Client: The target is a CULT domain-containing protein from Desulfatirhabdium butyrativorans, possibly a single domain of it: MSMVSAADATALRLKGKPERFSDALLDPGIGVRRKRETASRKEPIRCVACREPVTEERYRIVVQDSHVHVFTNPYGIVFEIGCFELAPGCRLVGLHSDEFTWFAGFSWQIAVCCGCEGHLGWRFTSDIRVFWALVLDRLT

The starting binder is a nanobody, numbered sequentially rather than by an antibody scheme: QVQLVESGGGLVQAEGSLRLSCLVSGDYFRYYFVGWYRQAPGKQREFVARITDSGSTTYADSVRGRFTISKDNSKKTLYLQMGSLQPEDTAVYYCRLLGYYAYWGQGTQVTVSS

Co-folded model of the target and the binder:
Amino acid sequence: MSMVSAADATALRLKGKPERFSDALLDPGIGVRRKRETASRKEPIRCVACREPVTEERYRIVVQDSHVHVFTNPYGIVFEIGCFELAPGCRLVGLHSDEFTWFAGFSWQIAVCCGCEGHLGWRFTSDIRVFWALVLDRLT
Amino acid sequence: QVQLVESGGGLVQAEGSLRLSCLVSGDYFRYYFVGWYRQAPGKQREFVARITDSGSTTYADSVRGRFTISKDNSKKTLYLQMGSLQPEDTAVYYCRLLGYYAYWGQGTQVTVSS
């Protein structure tokens, strides 16, 4: 059995979302993903590099049927992101862009940690909605 | 969880003024975009004004120059100063937090008599 090439893995991720049965790629929240219920947890979620509080467990949300998404940017870098309603510990950098947006109808801005300026993700904005996509392996 | 309560509506004569308030419960008010919408009888709810977390404001064309949106982060309160009111401004006015989910107040009635 030949091993899966990097191009095959990238091509699968470049299609955006997997097929219906593949919405559950792996189970860090992929299985039956649903809107965050009423559990109110103020437990901080921190930058892995500097421990700056970035967001809170209670702000996890479901966007397009999942909290967790795996996307590849135009340079082939793979990001596993979680969706959040707020990220008070992030600072926005740069201009809005809709180029290669992962979420149709949303523009994005790069989000960095307020404590160490490390890249943490993006804020997505439309006319009627705002949310944050944060790279999960950069949070603890 | 988040609750929004509007106040300040009432009956006012044309060319008059009113100031609406919206008190928001919940953490991190300053980080939300917040705005006002209105719904006249028999019409769809429409955008009136919005203020971003950075303080940028946007207004519907029908109210620009007459209405002013503002907020006080320490009081977690959104305001709408309405001037030069006309009968067509008659509506229920709603406060909204712009997050991923829709967060609406119950509304406050504004009636402008001619």
């Amino acid at each position: 059995m030949s091993m899966v090439s990097a191009a095959d893995a990238t091509a699968l991720r470049l299609k955006g979302k997997p097929e219906r049965f593949s919405d559950a790629l792996l189970d860090p929240g992929i299985g039956v993903r649903r809107k965050r219920e009423t559990a109110s947890r103020k437990e901080p979620i921190r930058c892995v590099a500097c421990r700056e509080p970035v967001t809170e467990e209670r702000y996890r949300i479901v966007v397009q049927d999942s909290h967790v998404h795996v996307f590849t940017n135009p340079y082939g870098i793979v990001f596993e992101i979680g969706c959040f309603e707020l990220a008070p510990g992030c600072r926005l950098v740069g201009l809005h862009s809709d180029e290669f947006t992962w979420f149709a109808g949303f523009s994005w801005q790069i989000a960095v940690c307020c404590g160490c300026e490390g890249h943490l993700g993006w804020r997505f904005t439309s006319d009627i909605r705002v949310f944050w996509a944060l790279v999960l392996d950069r949070l603890t | 969880q988040v609750q929004l309560v509007e106040s300040g509506g009432g009956l006012v004569q044309a060319e008059g003024s009113l100031r609406l308030s919206c008190l928001v419960s919940g953490d991190y008010f300053r980080y939300y975009f917040v705005g006002w919408y209105r719904q006249a009888p028999g019409k769809q709810r429409e955008f009136v004004a919005r203020i971003t977390d950075s303080g940028s404001t946007t207004y519907a064309d029908s109210v620009r120059g007459r209405f002013t949106i503002s907020k006080d982060n320490s009081k977690k309160t959104l305001y709408l100063q309405m001037g030069s009111l006309q009968p067509e401004d008659t509506a229920v006015y709603y406060c909204r937090l712009l997050g991923y989910y829709a967060y609406w107040g119950q509304g406050t009635q504004v009636t402008v008599s001619s």

Where does it sit?

Consultant: Mainly on target loops around Ile61, Glu85 to Pro88, and Ile128, plus the adjoining strand with Val130. The site mixes hydrophobic side chains with charged ones such as Arg123 and Arg129. All structures and outcomes here are computed, and none reflects a measured affinity.

Client: What happens with Tyr32Leu and Phe33Pro in CDR1, together with Gly99Leu and Ala102Asp in CDR3?

Consultant: The modelled interface improves, and this candidate becomes the current lead. Tyr32 lay against the target's Glu85 and Leu86, whereas leucine reaches a hydrophobic patch of Leu86, Val130 and Trp132. Pro33 keeps Phe33's contact with Val130 but not Arg123. Leu99 only grazes the target, losing glycine's backbone hydrogen bond to Val130, and Asp102 forms a salt bridge with Arg129 where alanine had no steady partner.

The pose also shifts: the binder's Tyr28 trades Glu56 and Pro88 for Glu85, and its Asp27 lets go of Lys42. No single substitution can take the credit.

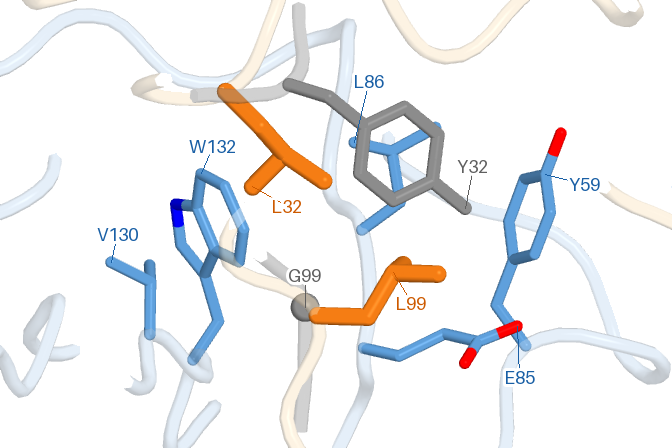
Tyr32Leu and Gly99Leu near target Glu85, Leu86, Val130 and Trp132, with old side chains gray, new ones orange and target residues blue. In every panel, a dashed line is a polar contact in that particular model; the text goes by what most predictions agree on, which may be fewer bonds.

Client: And Arg96Gly, in CDR3?

Consultant: Computed binding drops sharply. Arg96 donates a hydrogen bond to the backbone of the target's Ile128, despite the like charge of Arg129 nearby. Glycine cannot supply that bond, which may be why no reliable pose emerges.

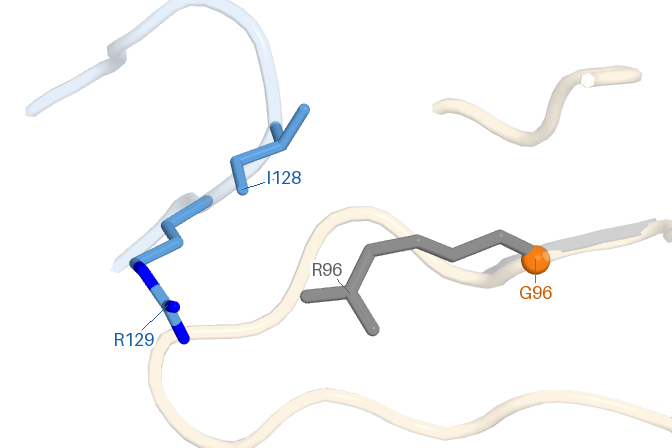
Arg96Gly overlaid on the lead's pose, beside target Ile128 and Arg129.

Client: What about Tyr28Leu, in CDR1?

Consultant: It scores far below the current lead. The tyrosine rests on the target's Tyr59, Glu85 and Leu86 and hydrogen bonds to Glu85. Leucine leaves the placement uncertain, suggesting that hydrophobicity alone cannot replace the ring and hydroxyl.

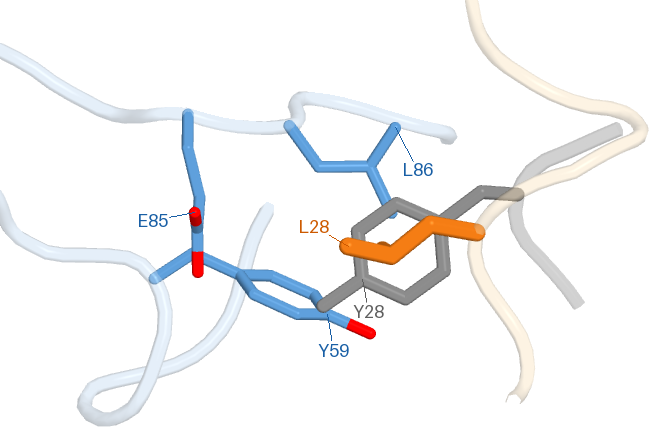
Tyr28Leu with target Tyr59, Glu85 and Leu86.

Client: How does Arg96Tyr fare?

Consultant: It brings a large predicted loss. Tyrosine finds no lasting contact in place of arginine's bond to the target's Ile128, and the binder's framework Tyr37 also comes off Ile128. Bulk seems a poor substitute for arginine's long, flexible donor.

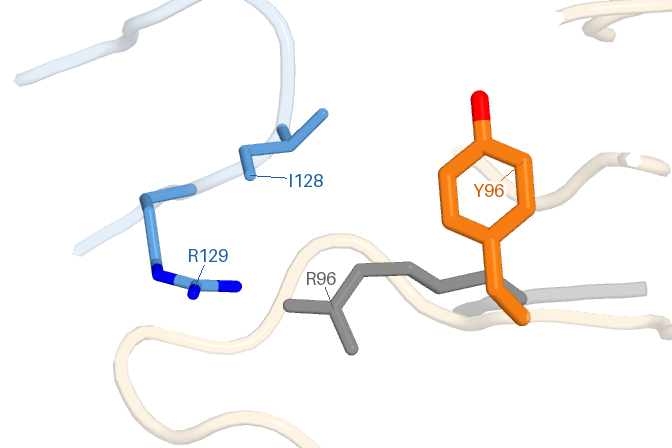
Arg96Tyr near target Ile128 and Arg129.

Client: And Tyr100Phe, in CDR3?

Consultant: The modelled interface deteriorates badly, with no dependable pose. Tyr100 nestles among the target's Ile61, Val63, Phe106, Arg129 and Phe131, with a backbone hydrogen bond to Arg129. Phenylalanine lacks only the hydroxyl, so these contacts don't explain the loss.

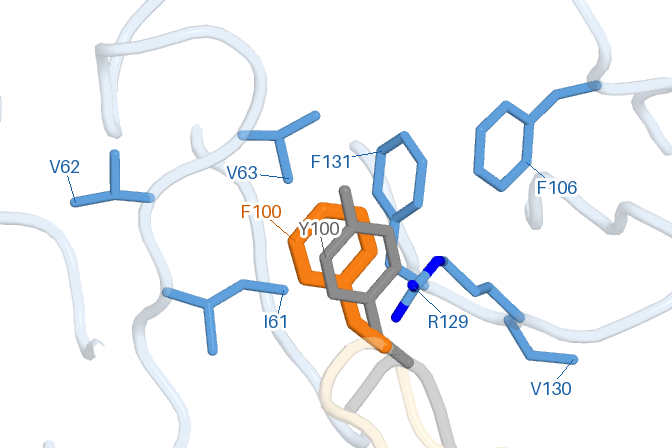
Tyr100Phe among target Ile61, Val63, Phe106, Arg129 and Phe131.

Client: What if Tyr31Ile, Arg50Lys, Leu98His and Asp102Glu come together?

Consultant: That candidate is predicted to bind much worse. In the current lead, Tyr31 covers the target's Leu86 and Pro88, Arg50 in CDR2 bonds to Asp127's backbone, and Asp102 pairs with Arg129. Leu98 lies along Ile128 to Val130 and now makes the backbone bond to Val130. The candidate has no settled pose, and any of the substitutions could be responsible.

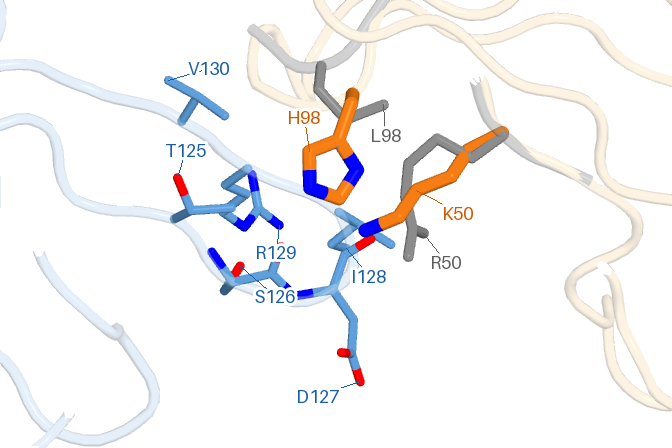
Leu98His and Arg50Lys overlaid on the lead's pose, along target Thr125 to Val130.

Client: What does Tyr28Asp do?

Consultant: Computed binding falls steeply, and the pose becomes uncertain. Like leucine, aspartate removes the ring that rests on the target's Tyr59 and Leu86. It may also repel Glu85, the tyrosine's hydrogen-bond partner.

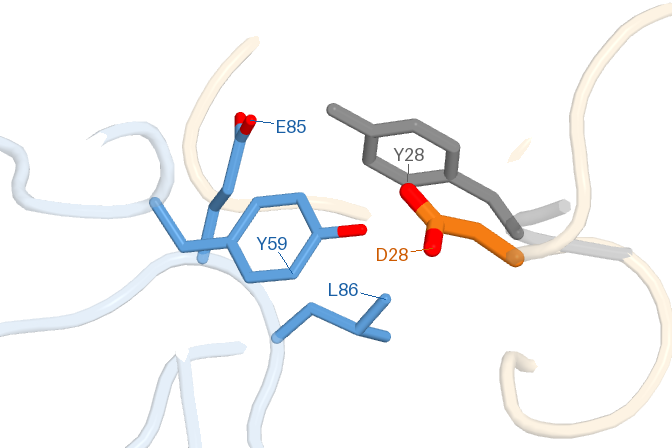
Tyr28Asp overlaid on the lead's pose, near target Tyr59, Glu85 and Leu86.

Client: How about Tyr31Ile, Arg96Ser, Tyr100Val and Tyr101Val?

Consultant: They score far below the current lead, without a credible pose. Tyr101 had touched the target's Ile61 and bonded to Val62's backbone. Shrinking it and the other tyrosines probably strips away packing, while serine is likely too short to reach Ile128. The individual effects can't be separated.

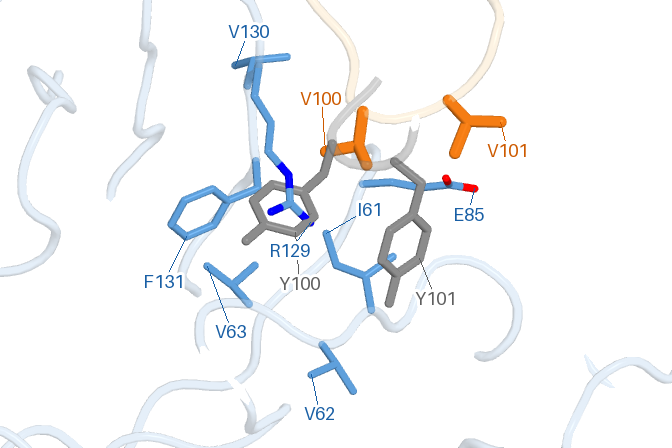
Tyr100Val and Tyr101Val near target Ile61, Val62, Val63 and Phe131.

Client: And Tyr31Phe alone?

Consultant: The predicted loss is large, and the binder's position is unresolved. A phenyl ring should still suit the target's Leu86 and Pro88, so the contacts offer no clear reason.

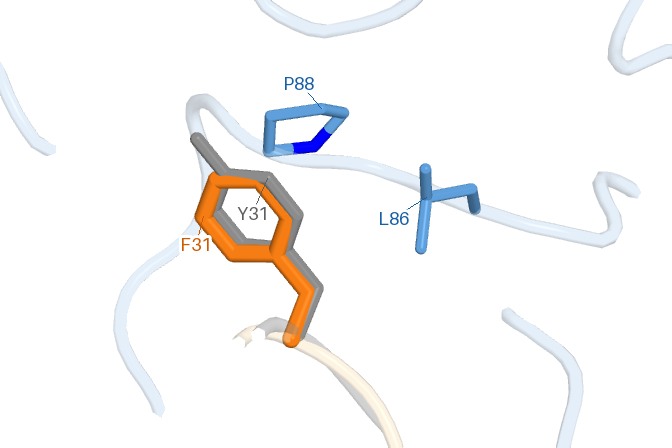
Tyr31Phe overlaid on the lead's pose, beside target Leu86 and Pro88.

Client: What about Leu98Arg?

Consultant: It is predicted to bind far worse, with no trustworthy pose. Leucine fits against the target's Ile128, Arg129 and Val130. Arginine plausibly spoils that nonpolar fit and adds positive charge near Arg129.

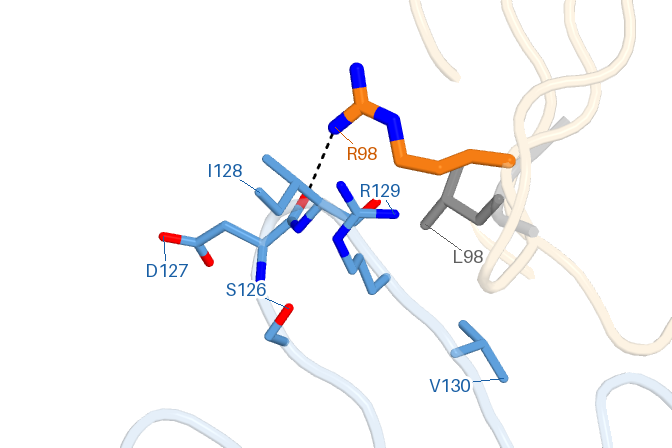
Leu98Arg along target Ser126 to Val130.

Client: Suppose we combine Tyr28Ala, Arg50Tyr, Arg96Lys and Tyr100Asp?

Consultant: The modelled interface deteriorates severely, leaving no clear pose. Both tyrosine rings disappear, along with the arginines that bond to the target backbone at Asp127 and Ile128. Aspartate seems ill suited to Tyr100's largely hydrophobic surroundings, though nothing isolates its effect.

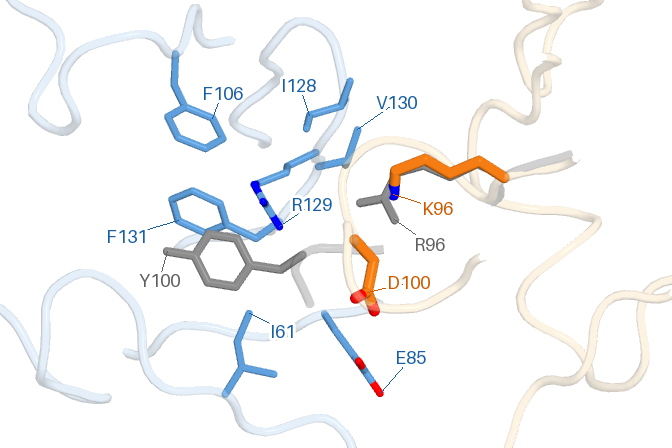
Tyr100Asp and Arg96Lys overlaid on the lead's pose, near target Ile61, Ile128, Arg129 and Phe131.

Client: And Leu99Arg, Tyr100Leu, Tyr101Leu and Asp102Leu?

Consultant: Computed binding goes down heavily, and no placement is convincing. Leu99 made little contact, but the other changes remove the rings beside the target's Ile61 and the charge that paired with Arg129. Leucines may reproduce neither that shape nor that polarity.

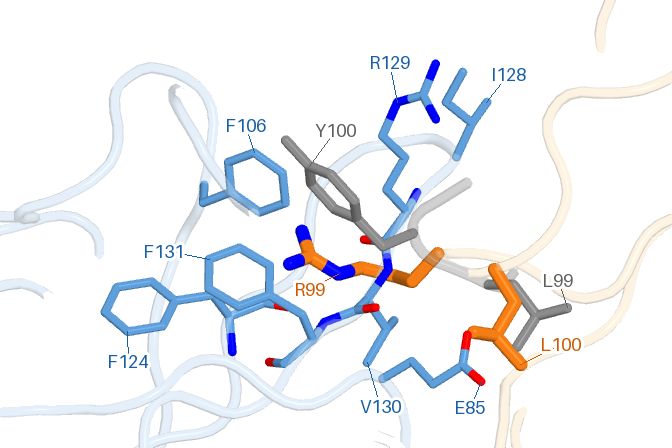
Tyr100Leu and Leu99Arg overlaid on the lead's pose, near target Glu85, Phe106, Arg129 and Phe131.

Client: What comes of Leu98Pro, Leu99Tyr, Tyr100Arg and Tyr101Val?

Consultant: A large predicted loss, with the pose in doubt. Proline lacks the backbone NH that position 98 may need for pairing with the target's Val130, and arginine replaces Tyr100's ring with a charge near Arg129. Either could contribute, as could the other changes.

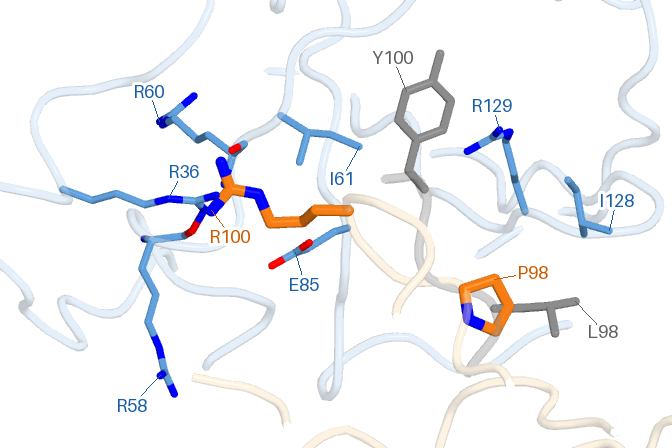
Tyr100Arg and Leu98Pro overlaid on the lead's pose, with target Ile61, Glu85, Ile128 and Arg129.

Client: How does Tyr101Arg do?

Consultant: It scores above the current lead and replaces it. The tyrosine's contacts with the target's Ile61 and Val62 give way to a salt bridge with Glu85, while the binder's Asp102 loses its bridge to Arg129. Pairing with Glu85 apparently outweighs those losses.

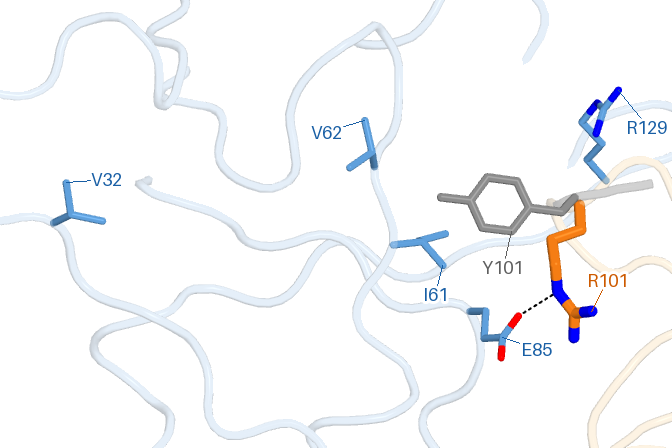
Tyr101Arg near target Ile61, Val62, Glu85 and Arg129.

Client: And Leu98Ser?

Consultant: It scores far below the new lead and yields no reliable pose. Serine could keep the backbone bond to the target's Val130, but offers little surface to Ile128 or Val130. As with arginine, losing leucine's nonpolar fit is the likely cause.

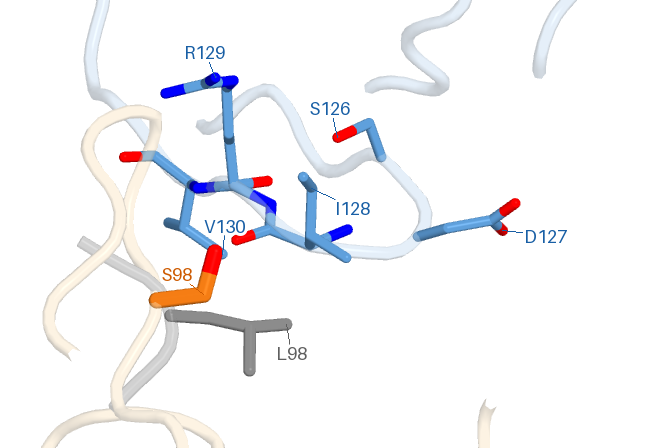
Leu98Ser overlaid on the lead's pose, along target Ser126 to Val130.

Client: What about Leu32Phe?

Consultant: The modelled interface deteriorates greatly, and the placement is unclear. Leucine tucks against the target's Leu86, Val130 and Trp132, where a larger, rigid ring may not fit.

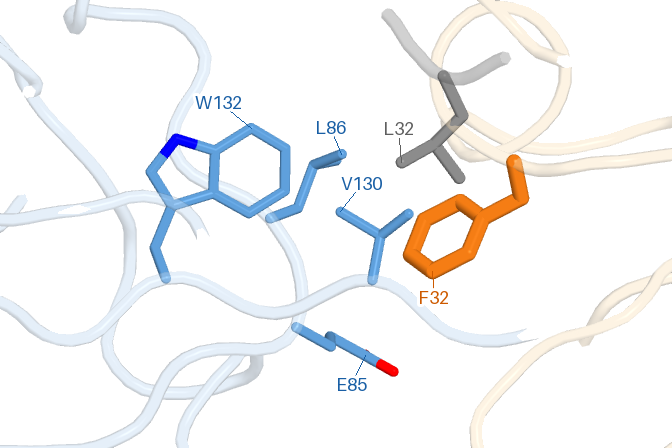
Leu32Phe with target Glu85, Leu86, Val130 and Trp132.

Client: Which design comes out best overall?

Consultant: The one carrying Tyr32Leu, Phe33Pro, Gly99Leu, Ala102Asp and Tyr101Arg. It is predicted to bind far better than the start, with moderate confidence in its interface. Its sequence is: QVQLVESGGGLVQAEGSLRLSCLVSGDYFRYLPVGWYRQAPGKQREFVARITDSGSTTYADSVRGRFTISKDNSKKTLYLQMGSLQPEDTAVYYCRLLLYRDYWGQGTQVTVSS

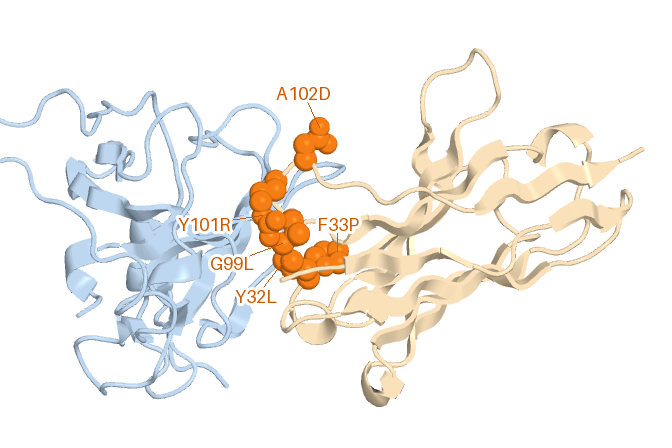
The final complex, with the target pale blue, the binder pale orange and side chains that differ from the start as orange spheres.

Client: So what does this target want from a binder?

Consultant: The predictions favor leucines at binder positions 32 and 98, against the hydrophobic surface around the target's Val130. They favor tyrosines at 28 and 31, flanking Leu86, and at 100, between Ile61 and Phe131. Arginine suits 96, where it bonds to Ile128's backbone, and 101, where it pairs with Glu85. The binder's Tyr37 and Arg50 also hold Asp127's backbone, and its Asp27 and Asp53 pair with Arg58 and Arg123, though none is tested alone.

The predictions argue against phenylalanine at 31, 32 or 100, leucine or aspartate at 28, serine or arginine at 98, and glycine or tyrosine at 96.